Student: The target is the lysophospholipase L1-like esterase from Sphingomonas prati: MALVDAIIALARSRADHIVLLGIPNAADPGEARGTPGYDRIVALNRRLAERYPDLFLDIRAAYNRAGDPRRADDRADMARDTPPRSLRADLIHYNPAGARIWADAVTEHIRRKGWFQGGKP

The starting nanobody, numbered sequentially along its chain, is: QVQLVESGGGLVQAGGSLRLSCAASGSTFILNSMGWYRQAPGKQRELVAAINSLGITYYADSVKGRFTLSRDNAKNTVYLQMNSLKPEDTAVYYCNVNLSRDYWGQGTQVTVSS

Predicted starting complex, target first:
């Protein structure tokens, strides 16, 4: 957390609008639900959200929940809190559809903050 | 973590309609996938309909064209409009968040009489 705190302090000195993106888990077996790798990632995201609630965007959750429910493999991935198959190029990299989820999540976060309209909705 | 309140079940004649509602609290609803499952006596729970955070919907083949799932992000609520109901639709209907197998509402009974 000390490194994250230092990065945030620097960012606040340079910008009025900051988004702290959560850390995605991979589809790799070492980060599957029930493993120490998964538990560490989820715990880290929880700590970030608790410490920086005004900055934090849970991109991991947004990504893992945006699978195509018409696909059985995506439904299985979502139920396991695993990056959906249709949104990734491999076990750790997003494809273009996955990148769109990122963009949409960030856009909605900015809209909720009122950064386009100068106020909160 | 998330509280779910299902409503809208009841007894209806075959060919009739019902509208199920699921109100969610305690979460960032707009980012969630939402689903409706059903379980008839002696059967396994099955996914009936789901909607992801982008509004993309899925329907089981047995309900396609008859059921419509929608979400109201301002009210943190999903709706399942059930038309042309059949006795085979008789079941307890459960709302579910993020298609999780571990978190379920209490369910609402739907009974379709012939």
């Amino acid at each position: 957390m000390a490194l994250v705190d230092a990065i945030i302090a620097l960012a606040r000195s340079r910008a009025d609008h900051i988004v702290l993106l959560g850390i995605p888990n991979a589809a790799d077996p070492g980060e599957a639900r029930g493993t120490p790798g998964y538990d560490r990632i989820v715990a880290l995201n929880r700590r970030l959200a608790e410490r920086y609630p005004d900055l934090f965007l849970d991109i991991r959750a947004a990504y893992n929940r945006a699978g195509d429910p018409r696909r059985a493999d995506d439904r299985a991935d979502m139920a396991r809190d695993t990056p959906p198959r249709s949104l990734r190029a491999d076990l750790i990299h997003y494809n273009p559809a996955g990148a769109r989820i990122w963009a949409d999540a960030v856009t909605e976060h900015i809209r909720r903050k009122g950064w386009f309209q100068g106020g909160k909705p | 973590q998330v509280q779910l309140v299902e409503s809208g079940g009841g007894l209806v004649q075959a060919g009739g309609s019902l509208r199920l509602s699921c109100a969610a609290s305690g979460s960032t609803f707009i980012l969630n996938s939402m689903g409706w499952y059903r379980q008839a006596p002696g059967k396994q729970r099955e996914l009936v309909a789901a909607i992801n955070s982008l509004g993309i919907t899925y329907y089981a083949d047995s309900v396609k064209g008859r059921f419509t799932l929608s979400r109201d992000n301002a009210k943190n609520t999903v709706y399942l409009q059930m038309n042309s109901l059949k006795p085979e639709d008789t079941a307890v209907y459960y709302c579910n968040v993020n298609l999780s197998r571990d978190y379920w509402g209490q369910g609402t009974q739907v009974t379709v009489s012939s």

Tutor: Every structure and binding effect we discuss is computed, not measured.

Student: If we make Y58N in the binder's CDR2, do we lose affinity?

Tutor: Yes, predicted affinity falls sharply. Y58 lies against the target's P69, R70 and R75, whereas the variant finds no reliable binding position. A small amide probably cannot replace the ring's broad surface.

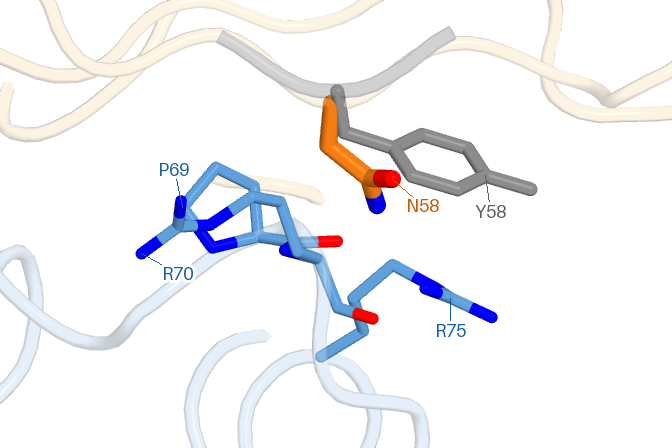
Y58N overlaid on the earlier pose by P69, R70 and R75, with the old side chain gray, the new orange and target residues blue. Dashes in these pictures mark polar contacts in a single prediction; some don't hold up in repeat predictions, and the text doesn't count them.

Student: Would N52V in CDR2 with N98W in CDR3 leave the nanobody binding any differently?

Tutor: Yes, much more weakly in the prediction. N52 hydrogen-bonds to the target's G67 backbone and touches P69, while N98 rests against its R65. The variant cannot be placed reliably. Valine's side chain cannot hydrogen-bond and tryptophan may crowd R65, but either could be responsible.

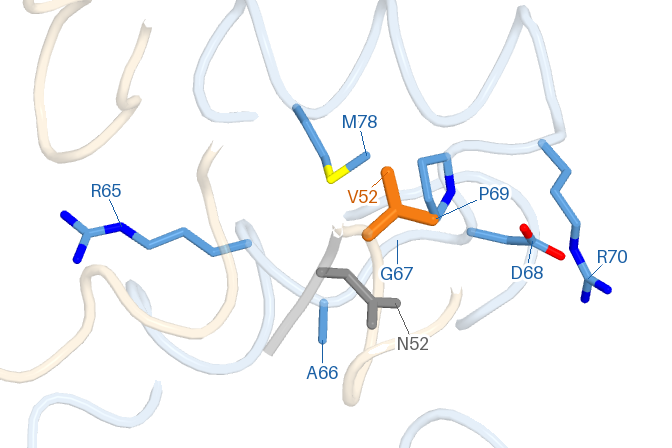
N52V overlaid on the earlier pose near the target's G67 and P69.

Student: Does S33D in CDR1 with L54E in CDR2 improve binding?

Tutor: No, it makes predicted binding far worse. S33 hydrogen-bonds to the backbone of the target's R65, and L54 touches its I101. No dependable complex emerges with the two acids. A backbone carbonyl and a hydrophobic side chain are both poor partners for negative charge, so either replacement may hurt.

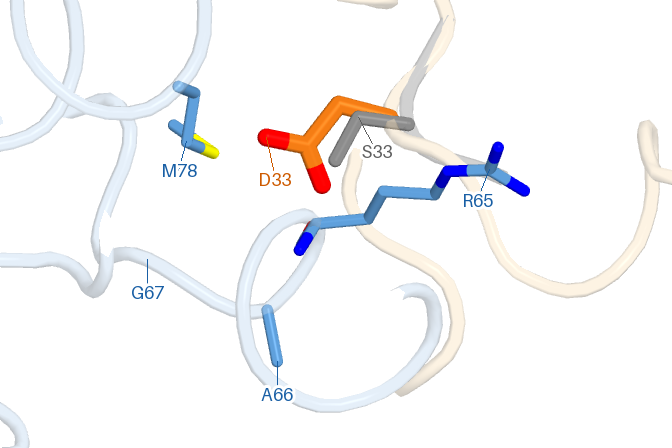
S33D overlaid on the earlier pose near the target's R65 and A66.

Student: Would I30R in CDR1 likely compromise the hold on the target?

Tutor: Unlikely; the modelled hold tightens, and this becomes the current lead. I30 touches the target's E108, whereas R30 lies against its R112, despite their like charges. The binder's L31 gains contact with the target's A62, while S33 loses its backbone hydrogen bond. These contacts don't clearly explain the gain.

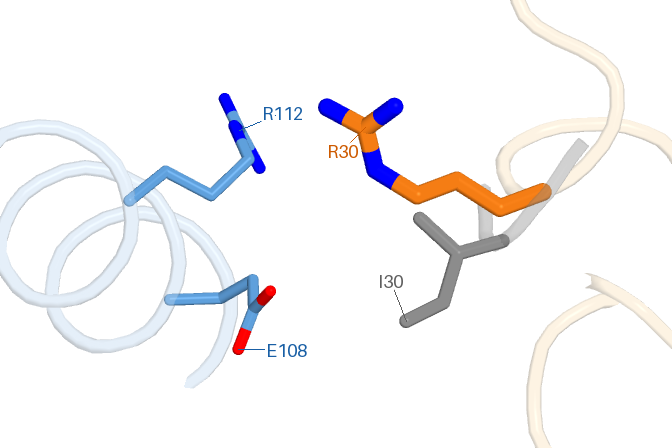
I30R beside the target's E108 and R112.

Student: If N52Q were adopted, would it be worth keeping?

Tutor: No, predicted binding declines steeply. In the current lead, N52 hydrogen-bonds to the target backbone at A66 and G67, but the glutamine variant has no convincing placement. The amide is retained, so its exact reach probably matters.

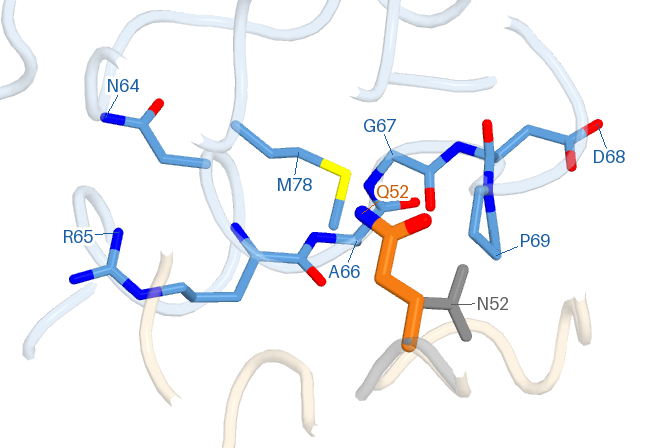
N52Q overlaid on the earlier pose near the target's A66, G67 and P69.

Student: Does Y58F weaken or strengthen the grip?

Tutor: Neither, the computed grip is essentially unchanged, and the current lead keeps tyrosine. Phenylalanine meets the same target residues, P69, R70 and R75, suggesting that the hydroxyl adds little.

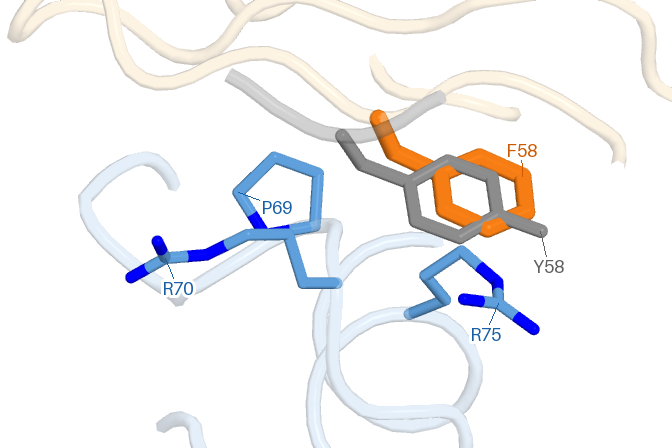
Y58F beside the target's P69, R70 and R75.

Student: If we make Y58Q, do we lose affinity?

Tutor: Yes, predicted affinity drops heavily. The ring over the target's P69, R70 and R75 is gone, and no trustworthy pose remains. A longer amide seems no better than asparagine at imitating a flat aromatic face.

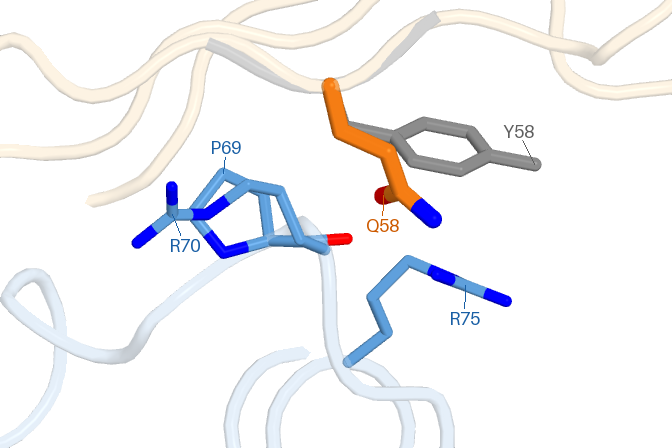
Y58Q overlaid on the earlier pose by the target's P69, R70 and R75.

Student: Would S53E in CDR2 make the nanobody bind any differently from the current lead?

Tutor: Yes, far more weakly, according to the prediction. S53 sits against the target's R65 and hydrogen-bonds to its backbone, while the variant's position is uncertain. Glutamate might seem to suit an arginine, but here it would probably press a charge against the backbone.

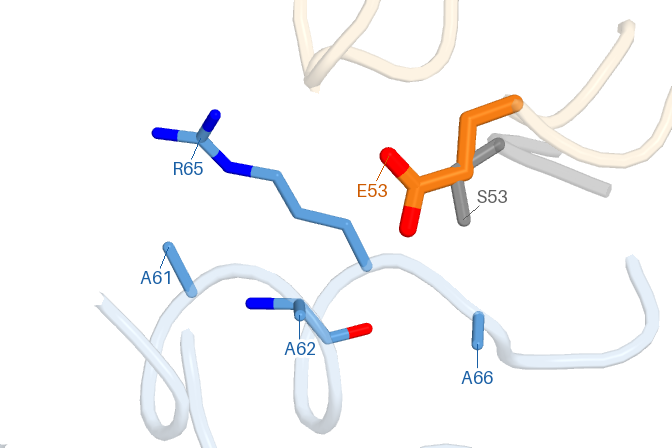
S53E near the target's A62, R65 and A66.

Student: Does S53P with L54Q improve binding?

Tutor: Yes, predicted binding improves, and both enter the current lead. P53 gives up serine's hydrogen bonds but nestles against the target's R65 and A66. L54 rested on A66, whereas Q54 only grazes A66 and I101.

Elsewhere, the binder's R30 and D102 gain salt bridges to the target's E108 and R33, respectively. S33 regains its bond to the R65 backbone, and N52 loses the one to A66. Proline may stiffen the loop helpfully, but neither replacement can be credited alone.

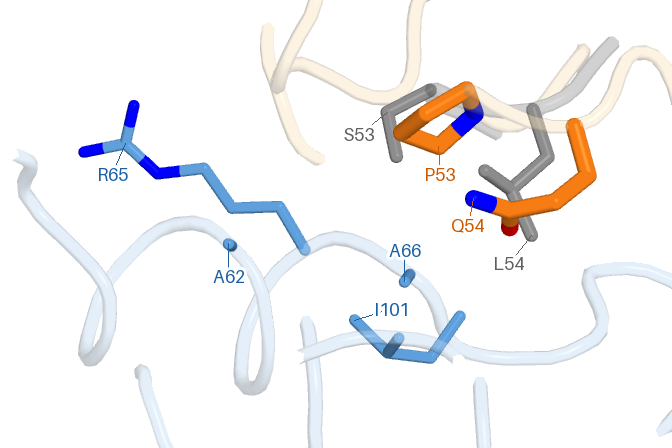
S53P and L54Q near the target's R65, A66 and I101.

Student: Would N32Q in CDR1 likely compromise the hold?

Tutor: Yes, the modelled hold loosens. Both amides hydrogen-bond to the target's R65, so the contacts don't explain the loss. The longer side chain may simply cost more to hold still.

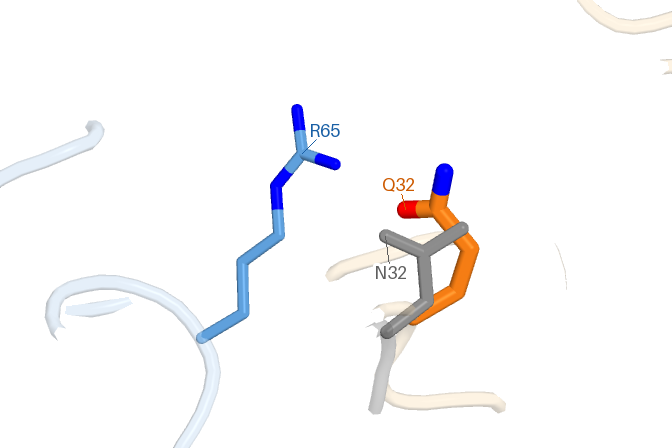
N32Q beside the target's R65.

Student: If N52L and Y58N were adopted together, would they be worth keeping?

Tutor: No, predicted binding declines drastically, with no credible placement. The pair removes both the side chain bonded to the target's G67 backbone and the ring over P69, R70 and R75. Y58N was already damaging alone, so we learn little about leucine.

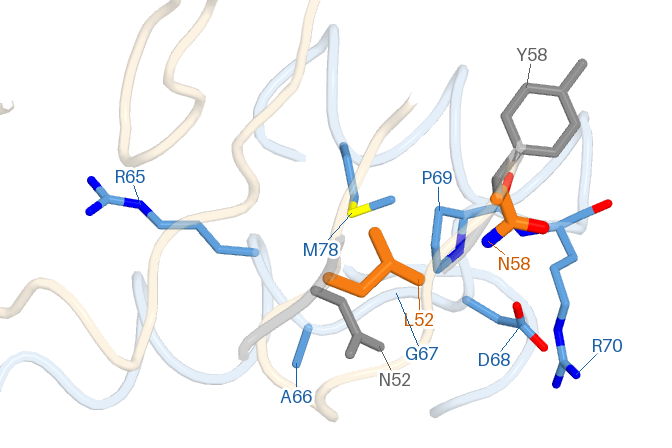
N52L, paired with Y58N, overlaid on the earlier pose near the target's G67, P69 and R70.

Student: Does R30K with P53Y weaken or strengthen the grip?

Tutor: It weakens the predicted grip. K30 keeps the salt bridge to the target's E108 and avoids the like charge of R112. Y53 leaves R65, keeps A66, and reaches the target's I101 and D104, hydrogen-bonding to the latter. That looks attractive, so the contacts don't account for the decline, and either replacement could cause it.

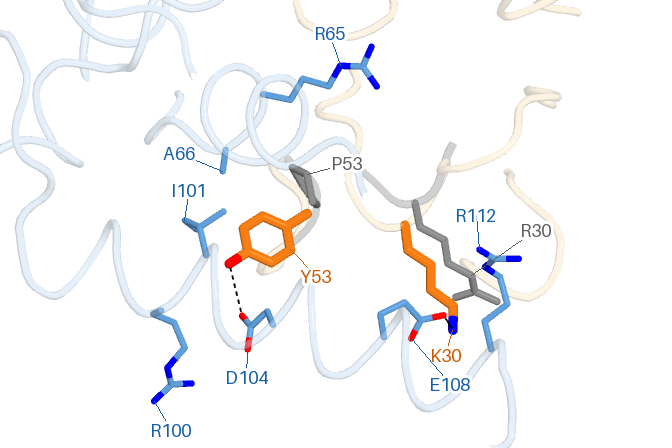
P53Y and R30K near the target's A66, I101, D104 and E108.

Student: If we make R30N and N98S, do we lose affinity?

Tutor: Yes, predicted affinity falls a long way. N30 offers the target's E108 a hydrogen bond in place of a salt bridge, while S98 still touches R65, as N98 does. Losing the charge may matter, but so may shrinking residue 98.

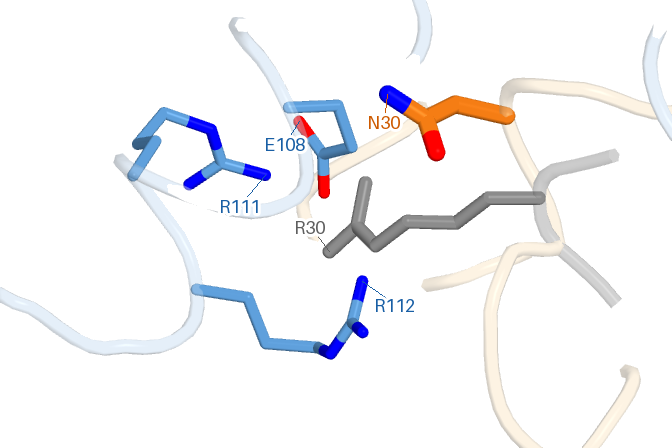
R30N near the target's E108 and R112.

Student: Would L99V in CDR3 change how the nanobody binds?

Tutor: Yes, it is predicted to bind much more weakly. L99 leans on the target's R75, whereas V99 merely brushes R65. Valine is probably too short to reach the surface that leucine uses.

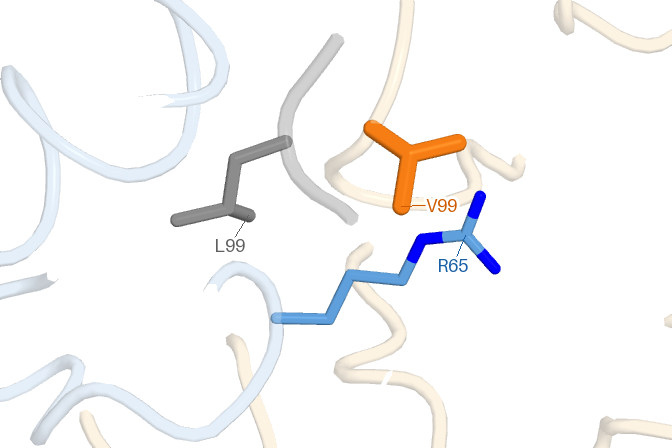
L99V near the target's R65, with the old binder overlaid on the new pose.

Student: Does N52G improve binding?

Tutor: No, it makes computed binding much worse, and the pose becomes unreliable. Glycine has no side chain to bond with the target's G67 backbone or touch P69, and it may loosen CDR2 as well.

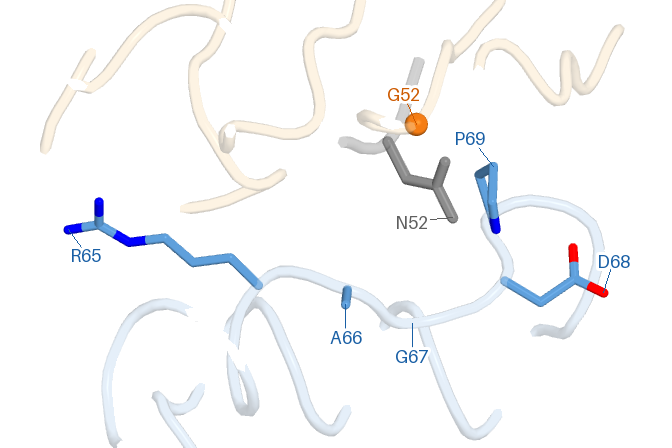
N52G near the target's G67 and P69.

Student: Would Y58W with S100D in CDR3 likely compromise the hold?

Tutor: Yes, the predicted hold weakens. W58 retains tyrosine's contacts with the target's P69, R70 and R75. S100 only skims the target's A79, while D100 forms a salt bridge with its R33. The contacts offer no clear cause, and the two effects cannot be separated.

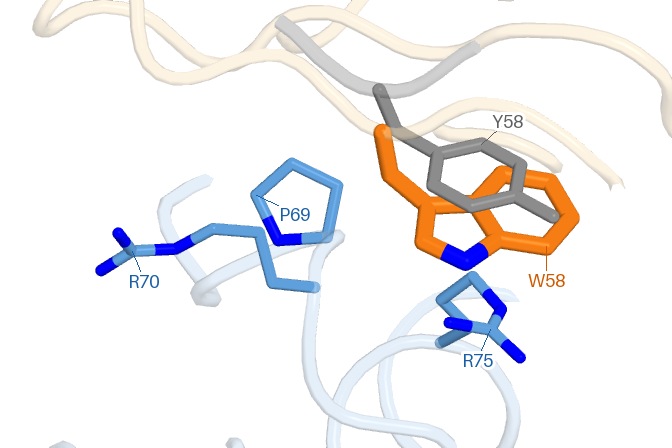
Y58W beside the target's P69, R70 and R75.

Student: If L99F were adopted, would it be worth keeping?

Tutor: Yes, predicted binding improves, and it joins the current lead. Where leucine meets the target's R75, phenylalanine also reaches P69, M78 and A79. The binder's framework residue L47 gains contact with R75, though R30 loses its salt bridge to E108. The larger ring probably fills a mostly nonpolar patch, which fits valine's poor showing.

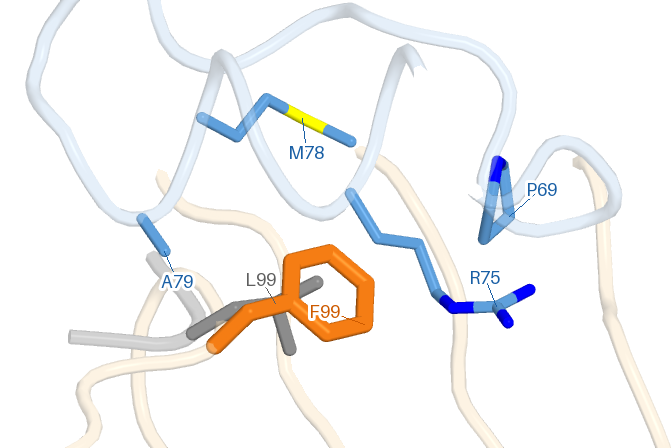
L99F among the target's P69, R75, M78 and A79.

Student: With F99 in place, does Y58F weaken or strengthen the grip?

Tutor: Neither, the modelled grip stays about the same, so tyrosine remains. Either ring now rests on the target's P69 and R70, and the hydroxyl again looks dispensable.

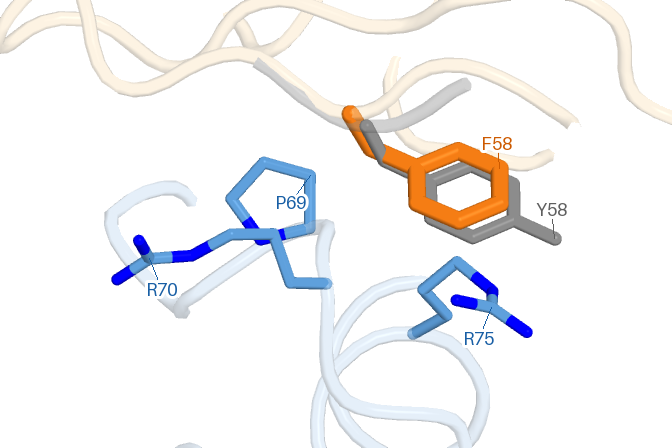
Y58F near the target's P69, R70 and R75.

Student: Which design comes out best overall?

Tutor: The one carrying I30R, S53P, L54Q and L99F. It is predicted to bind far better than the start, with moderate confidence in the interface. Its sequence is: QVQLVESGGGLVQAGGSLRLSCAASGSTFRLNSMGWYRQAPGKQRELVAAINPQGITYYADSVKGRFTLSRDNAKNTVYLQMNSLKPEDTAVYYCNVNFSRDYWGQGTQVTVSS

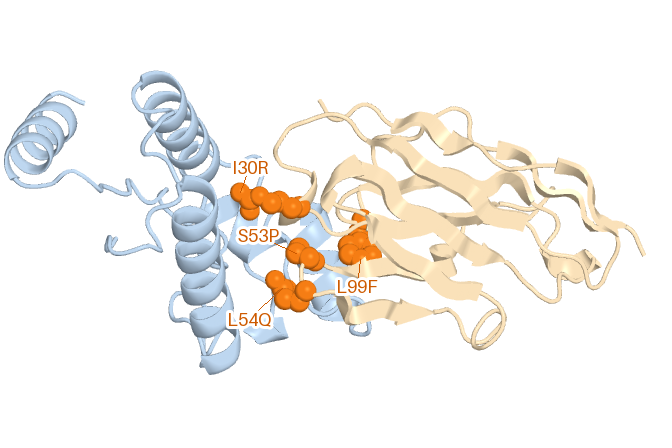
The final complex, with the target pale blue, the binder pale orange and the changed side chains as orange spheres.

Student: So what does this target want from a binder?

Tutor: The predictions favor aromatic rings around the target's P69: tyrosine or phenylalanine at binder position 58, facing R70, and phenylalanine at 99, reaching R75, M78 and A79. They favor short polar side chains along the target's R65 to G67, with N52 and S33 bonding to the backbone and N32 to R65. Arginine is preferred to isoleucine at 30, near the target's E108 and R112, although its salt bridge comes and goes. P53 and Q54 are supported only as a pair.

They argue against replacing N52, lengthening N32, putting an amide at 58 or shrinking residue 99. Every variant that adds an acid is also predicted to bind less well, despite the target's many arginines, though only S53E shows this alone.